Side-chain swaps in a minibinder for Parasponia andersonii anaerobic nitrite reductase

Target sequence: SSSEVNKVFTEEQEALVVKAWAVMKKNSAELGLQFFLKIFEIAPSAKNLFSYLKDSPVPLEQNPKLKPHATTVFVMTCESAVQLRKAGKATVKESDLKRIGAIHFKTGVVNEHFEVTRFALLETIKEAVPEMWSPEMKNAWGVAYDQLVAAIKFEMKPSST

Starting binder, 68 residues: NKKDRELDFAIKLMYALFTLMVEFMPEDELKKEIADVKKEIKIAKHPMIKKAYKKLRDIALEALKAQQ

This is the structural model for those sequences.
Amino acid sequence: SSSEVNKVFTEEQEALVVKAWAVMKKNSAELGLQFFLKIFEIAPSAKNLFSYLKDSPVPLEQNPKLKPHATTVFVMTCESAVQLRKAGKATVKESDLKRIGAIHFKTGVVNEHFEVTRFALLETIKEAVPEMWSPEMKNAWGVAYDQLVAAIKFEMKPSST
Amino acid sequence: NKKDRELDFAIKLMYALFTLMVEFMPEDELKKEIADVKKEIKIAKHPMIKKAYKKLRDIALEALKAQQ
């Protein structure tokens, strides 16, 4: 509910996230790419699972498929944080969350996978806006990301098909 | 063994990222991605990787169906 979000994600935290996103979204494609590159640094075997990455003659930074896909995920994640207090909950549509959650449950995604993404996200933001980076900024983005994860986890249930 | 556990972790991380990608992917791009995944199923030799690509295909097909 909106009152629970207000306790967890404060007006001050929202202001930090909105300010950082306003700067970062101007370069969202490059930041999305950097986000995925950090994930692959943590889990290099994940890179080798995509043929267009493992067999590509071009560096990852120049791969024409990676950048658009990474941008989609990065923008969705950051927009969920920006809209969190206004919406009173995670801003991803309920039907989308149900599908995402059911698939995560079925495929066996666990907390450690979310932690890889969390670390990669925070490192991406740190490098993107170093002049704004602080323990408070780190905490604001972390809390916002944790709320998105909580929304997904709530839907990590067996499908009732 | 440790090698299989590392691969399993990477596969599940890929499932998580791919699910997000295809959920918000435009229909035209999603159809191209499904075709690419189907090619990977055909050439994959490692059983865990082949199984992973079959699951990616199913994830992408579910996302396409939801857009209709």

The site on the nitrite reductase is mostly helical. Binder helix 1 lies along hydrophobic target residues, including F36, I39, L49, V73, M76 and I100, interspersed with the histidines H69, H104 and H113. Binder helix 2 reaches target S51 and K65, while helix 3 meets target L49, R99 and I103.

All structures and outcomes here come from computational prediction, not measurement, and real binding may differ. Each step applies swaps to the parent, meaning the best binder so far, and is judged against it.

1. F9S/L13F/E40Q is predicted to diminish binding sharply. In the parent, binder F9 rests against target E112, H113 and V116, binder L13 against target I39 and H113, and binder E40 against target S51. The variant cannot be placed reliably, so its contacts are unknown. Losing the F9 ring is a plausible cause, though it is not tested alone.

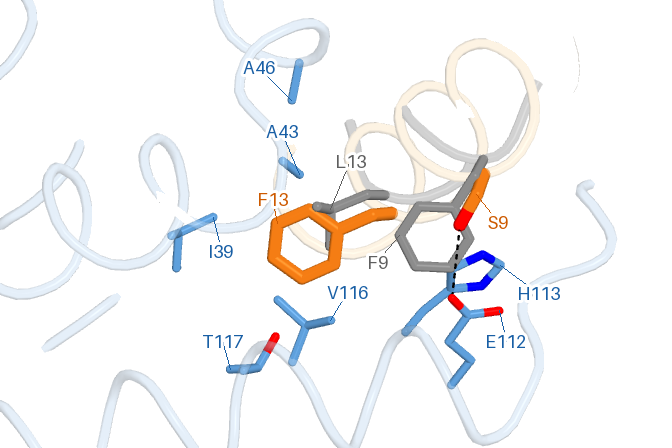
L13F and F9S near target I39, H113 and V116, with old side chains gray, new ones orange and target residues blue. Dashes in these pictures mark polar contacts in a single prediction; a bond that most other predictions lack is treated as absent in the text.

2. L20Y/M21Q/F24I gives a large predicted loss. Binder Y20 keeps the leucine's partners and adds target I152. Binder Q21 hydrogen-bonds to target Y52 but leaves F36 and V73, while binder I24 touches target T72 instead of M76, V92, D96 and I100. The new polar contact may be poor compensation for disturbed hydrophobic packing.

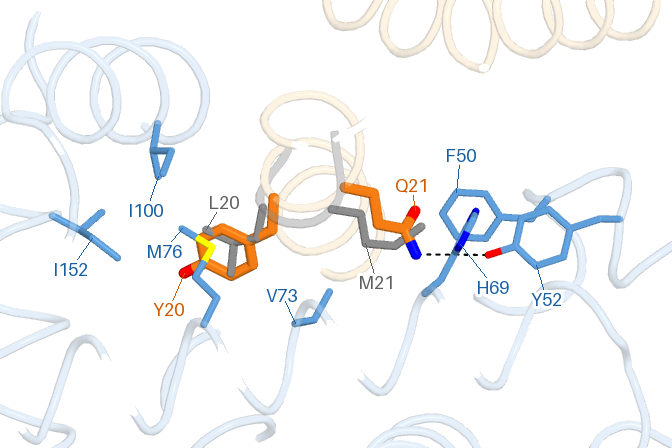
M21Q and L20Y among target Y52, H69, V73, M76 and I152.

3. L17I/E33S is inferior by the score. Binder I17 retains target F36 and I39 and adds F50, while binder position 33 only grazes the target before and after. Helix 2 picks up contacts with target Y52. These changes do not readily explain the loss.

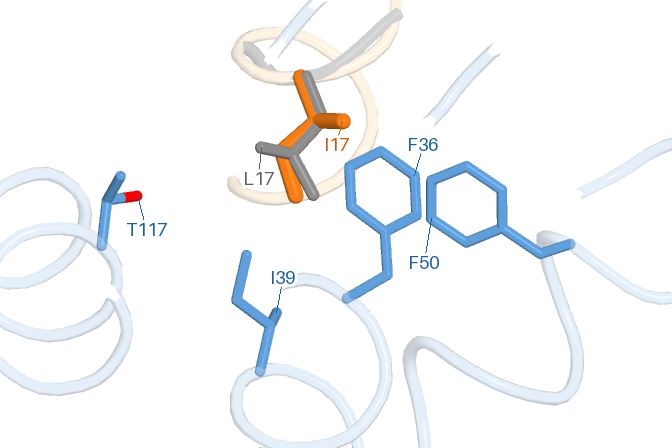
L17I beside target F36, I39 and F50.

4. F9I/A10L/A66D is far less likely to bind, by the model, and yields no dependable structure of the complex. In the parent, binder A10 sits against target S45 and A46, and binder A66 against target R99. Leucine may crowd the space at position 10, and the F9 ring is again missing, but neither effect is isolated.

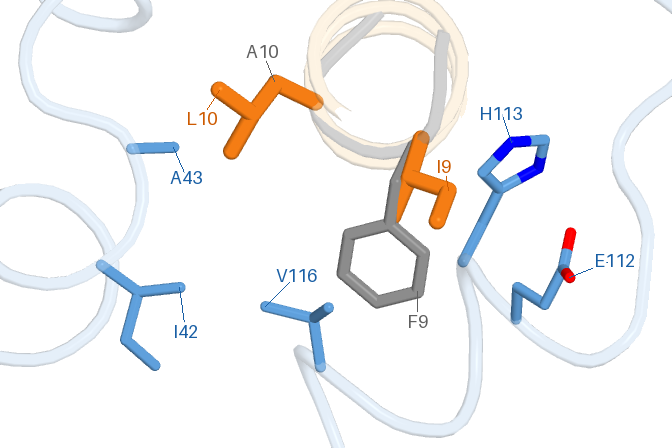
F9I and A10L near target A43, H113 and V116, with the old binder laid onto the new pose.

5. E23F/E29K is predicted to boost binding and becomes the parent. Binder E23 forms a salt bridge with target R99 but also lies close to the negatively charged D96. Its replacement, F23, packs along target D96, R99, I100 and I103. Relief of charge repulsion and a broader nonpolar surface probably outweigh the lost bridge. Binder position 29 has no lasting target contact in either form, which points to F23 without proving it responsible.

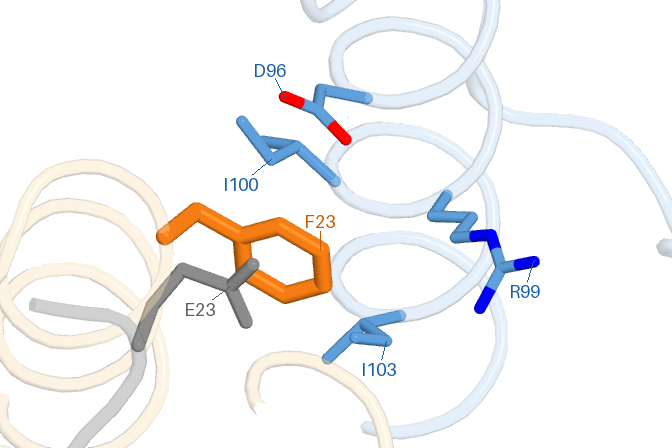
E23F against target D96, R99, I100 and I103.

6. L17I/M21S/E62D is expected to hurt considerably. Binder position 17 exchanges target V73 for F35 and I39, keeping T117. Shortening binder M21 to serine gives up target H69 and T72, keeps V73 and adds M76. Binder D62 gains a salt bridge with target R99, which apparently cannot offset the rearranged packing along helix 1.

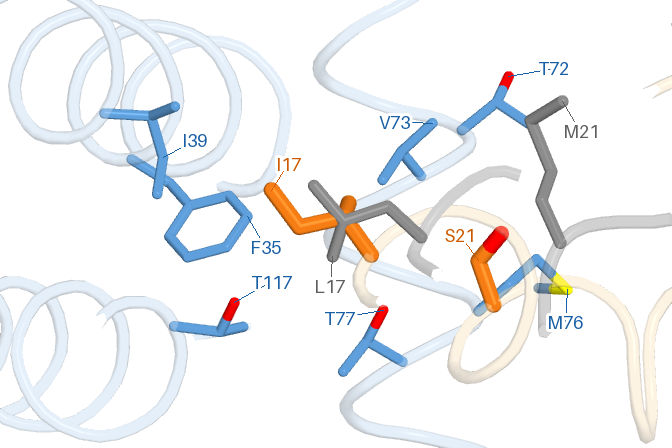
L17I and M21S among target F35, I39, T72, V73 and M76.

7. F9M/L17Y/E33Q is far inferior by the score. The parent's F9 lies against target A43, E112, H113 and V116, and its L17 against target V73 and T117, but the variant's placement is too uncertain for comparison. Every variant so far that replaces F9 has this problem, suggesting that the ring anchors helix 1, although a bulky tyrosine at 17 could also interfere.

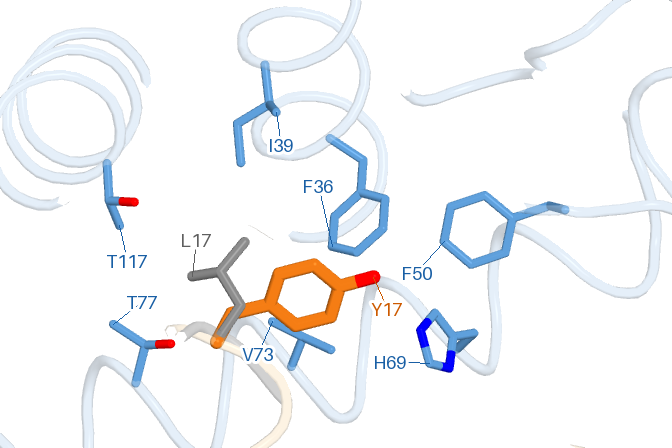
L17Y near target F36, I39, V73 and T117.

8. E6L/F24T/Y53L brings a large predicted loss. Binder T24 keeps target M76 but loses S80 and V92. Binder L53 lacks the hydroxyl with which tyrosine bonds to the backbone of target L49, and binder position 6 only brushes target S45 either way. Thinning the interface in separate places at once may be the cost.

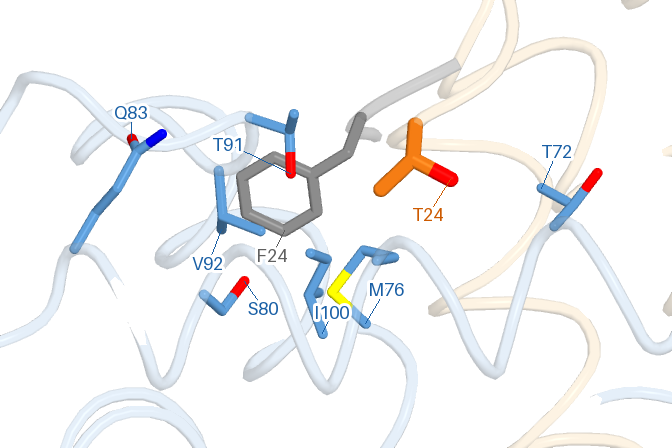
F24T beside target M76, S80 and V92.

9. A16H/K29E/Y53L is superior by the score and is carried forward, restoring the original E29. Where binder A16 touches only target V109, H16 also packs against target H104, F114 and T117 and hydrogen-bonds to H104 and Y145. Histidine seems to fill unused space while satisfying its polar groups. Binder L53 gives up the bond to target L49 but now leans on F50, so Y53L can be part of a gain as well as a loss.

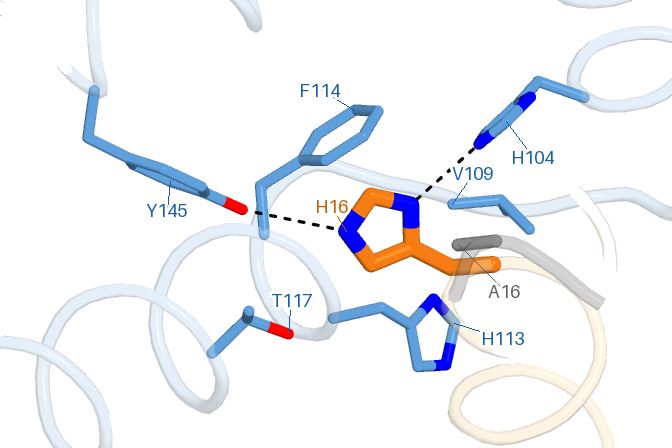
A16H among target H104, V109, F114, T117 and Y145.

10. H16L/L17I/M21S leaves predicted binding about level, and the parent stays. Binder L16 loses the histidine's hydrogen bonds but packs against target V109, H113, F114 and T117. Binder I17 retains only target F36, and binder S21 hydrogen-bonds to target H69. L17I/M21S also appears in the large loss of step 6, so its effect may depend on context, perhaps on how well position 16 is filled.

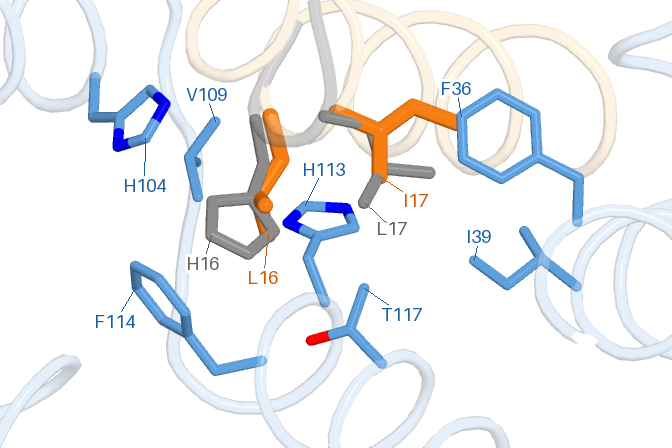
H16L and L17I near target F36, V109, F114 and T117.

11. Y15N/I43K makes little difference by the score and is not kept. Binder N15 touches target T107 just as the tyrosine does, and binder position 43 remains at the fringe of target S51. Neither position appears to need its original side chain.

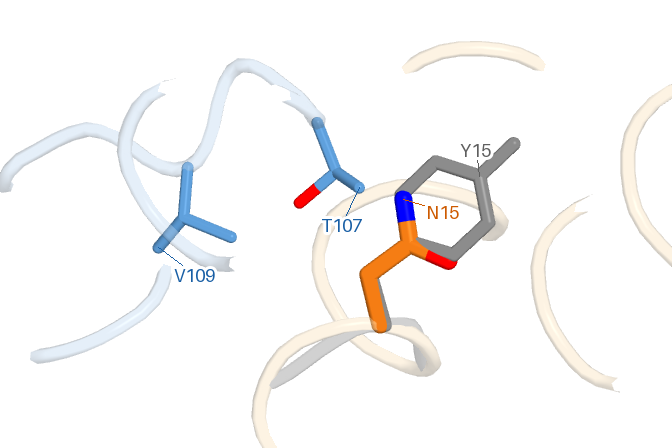
Y15N beside target T107 and V109.

12. L13F/E40W/L56T is expected neither to help nor to hurt, leaving the parent in place. Binder F13 adds target A43 and A46 to the leucine's partners. Binder W40 loses the glutamate's hydrogen bonds to target S51 and lies against target L53 and K54, while binder T56 lets go of target F50. Gains and losses may cancel. The tolerance of L13F here makes it a less likely culprit in step 1.

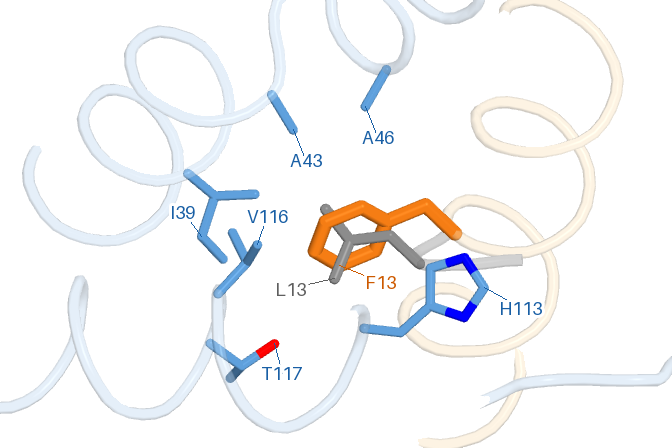
L13F among target I39, A43, A46, H113 and V116.

13. H16Y/M21S/I49H is predicted to diminish binding. Binder Y16 keeps the histidine's packing partners and the hydrogen bond to target Y145, but loses the bond to H104. Binder S21 bonds to target H69 while leaving T72 and V73, and binder H49 bonds to the backbone of target L49. Since leucine at 16 also lacks the H104 bond and is tolerated alongside M21S, tyrosine's bulk or the swap at 49 seems a likelier cause.

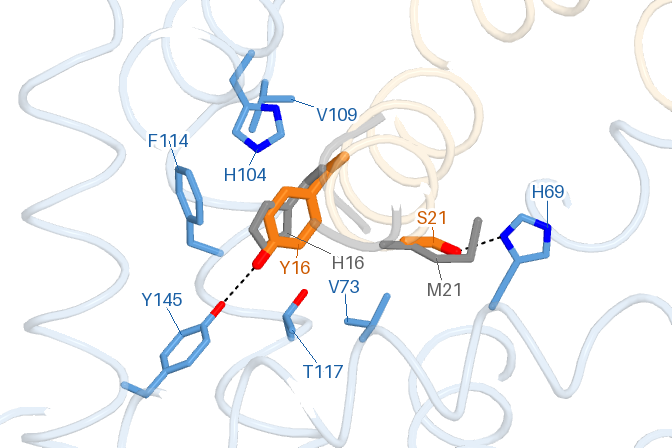
H16Y and M21S near target H69, V73, H104 and Y145.

14. F24S/I43K/K65S gives a slight predicted gain and becomes the parent. Binder S24 keeps target M76 but loses V92, while binder positions 43 and 65 still only skim target S51 and R99, respectively. The contacts do not explain the gain. It does suggest that a ring at 24 is dispensable in this parent, despite the losses in steps 2 and 8.

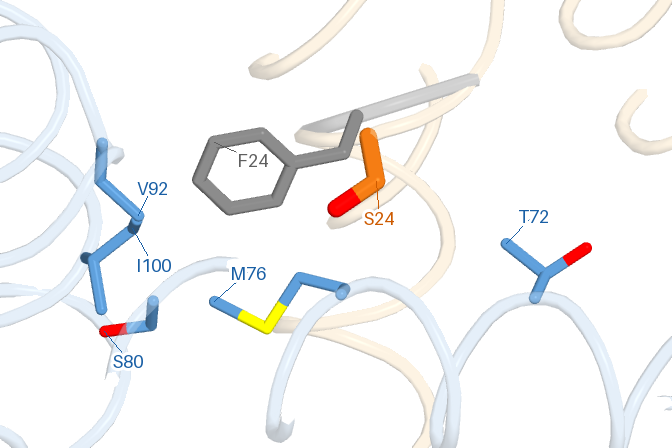
F24S beside target M76, S80 and V92.

The best design overall is the product of step 14. It carries A16H/E23F/F24S/I43K/Y53L/K65S, is far superior to the start by the score, and has a confidently modelled interface.

Final sequence: NKKDRELDFAIKLMYHLFTLMVFSMPEDELKKEIADVKKEIKKAKHPMIKKALKKLRDIALEALSAQQ

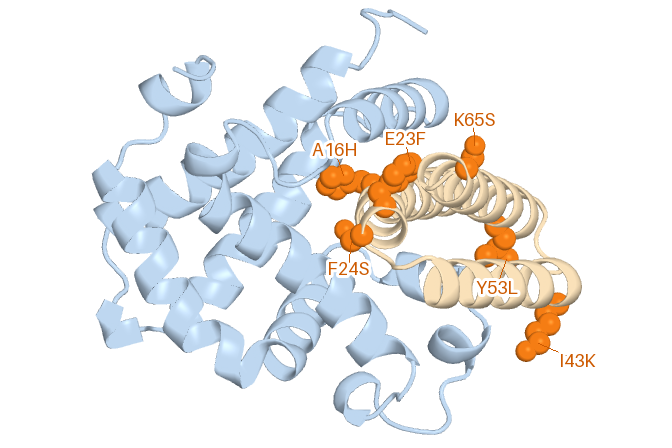
The whole final complex, with the target pale blue, the binder pale orange and side chains that differ from the start as orange spheres.

The predictions favor a binder whose first helix carries the interface, with hydrophobic side chains at 9, 13, 14, 17, 20 and 21. They favor phenylalanine at 9, against target H113 and V116, and an uncharged ring at 23, across target D96, R99, I100 and I103. Binder position 16 suits a medium-sized side chain that reaches target F114 and T117: histidine adds hydrogen bonds, though leucine appears workable. In support, binder E33 and E40 bond to target H69 and S51, binder E62 pairs with target R99, and binder L53 and L56 cover target F50. Binder positions 15 and 43 look permissive, and 24 can be small in the final setting.

The predictions argue against replacing binder F9, placing a negative charge beside target D96, or putting tyrosine at binder positions 16, 17 or 20, and no variant that replaces L17 or M21 improves on its parent. Because every step combines swaps, these preferences are inferences from patterns across the variants.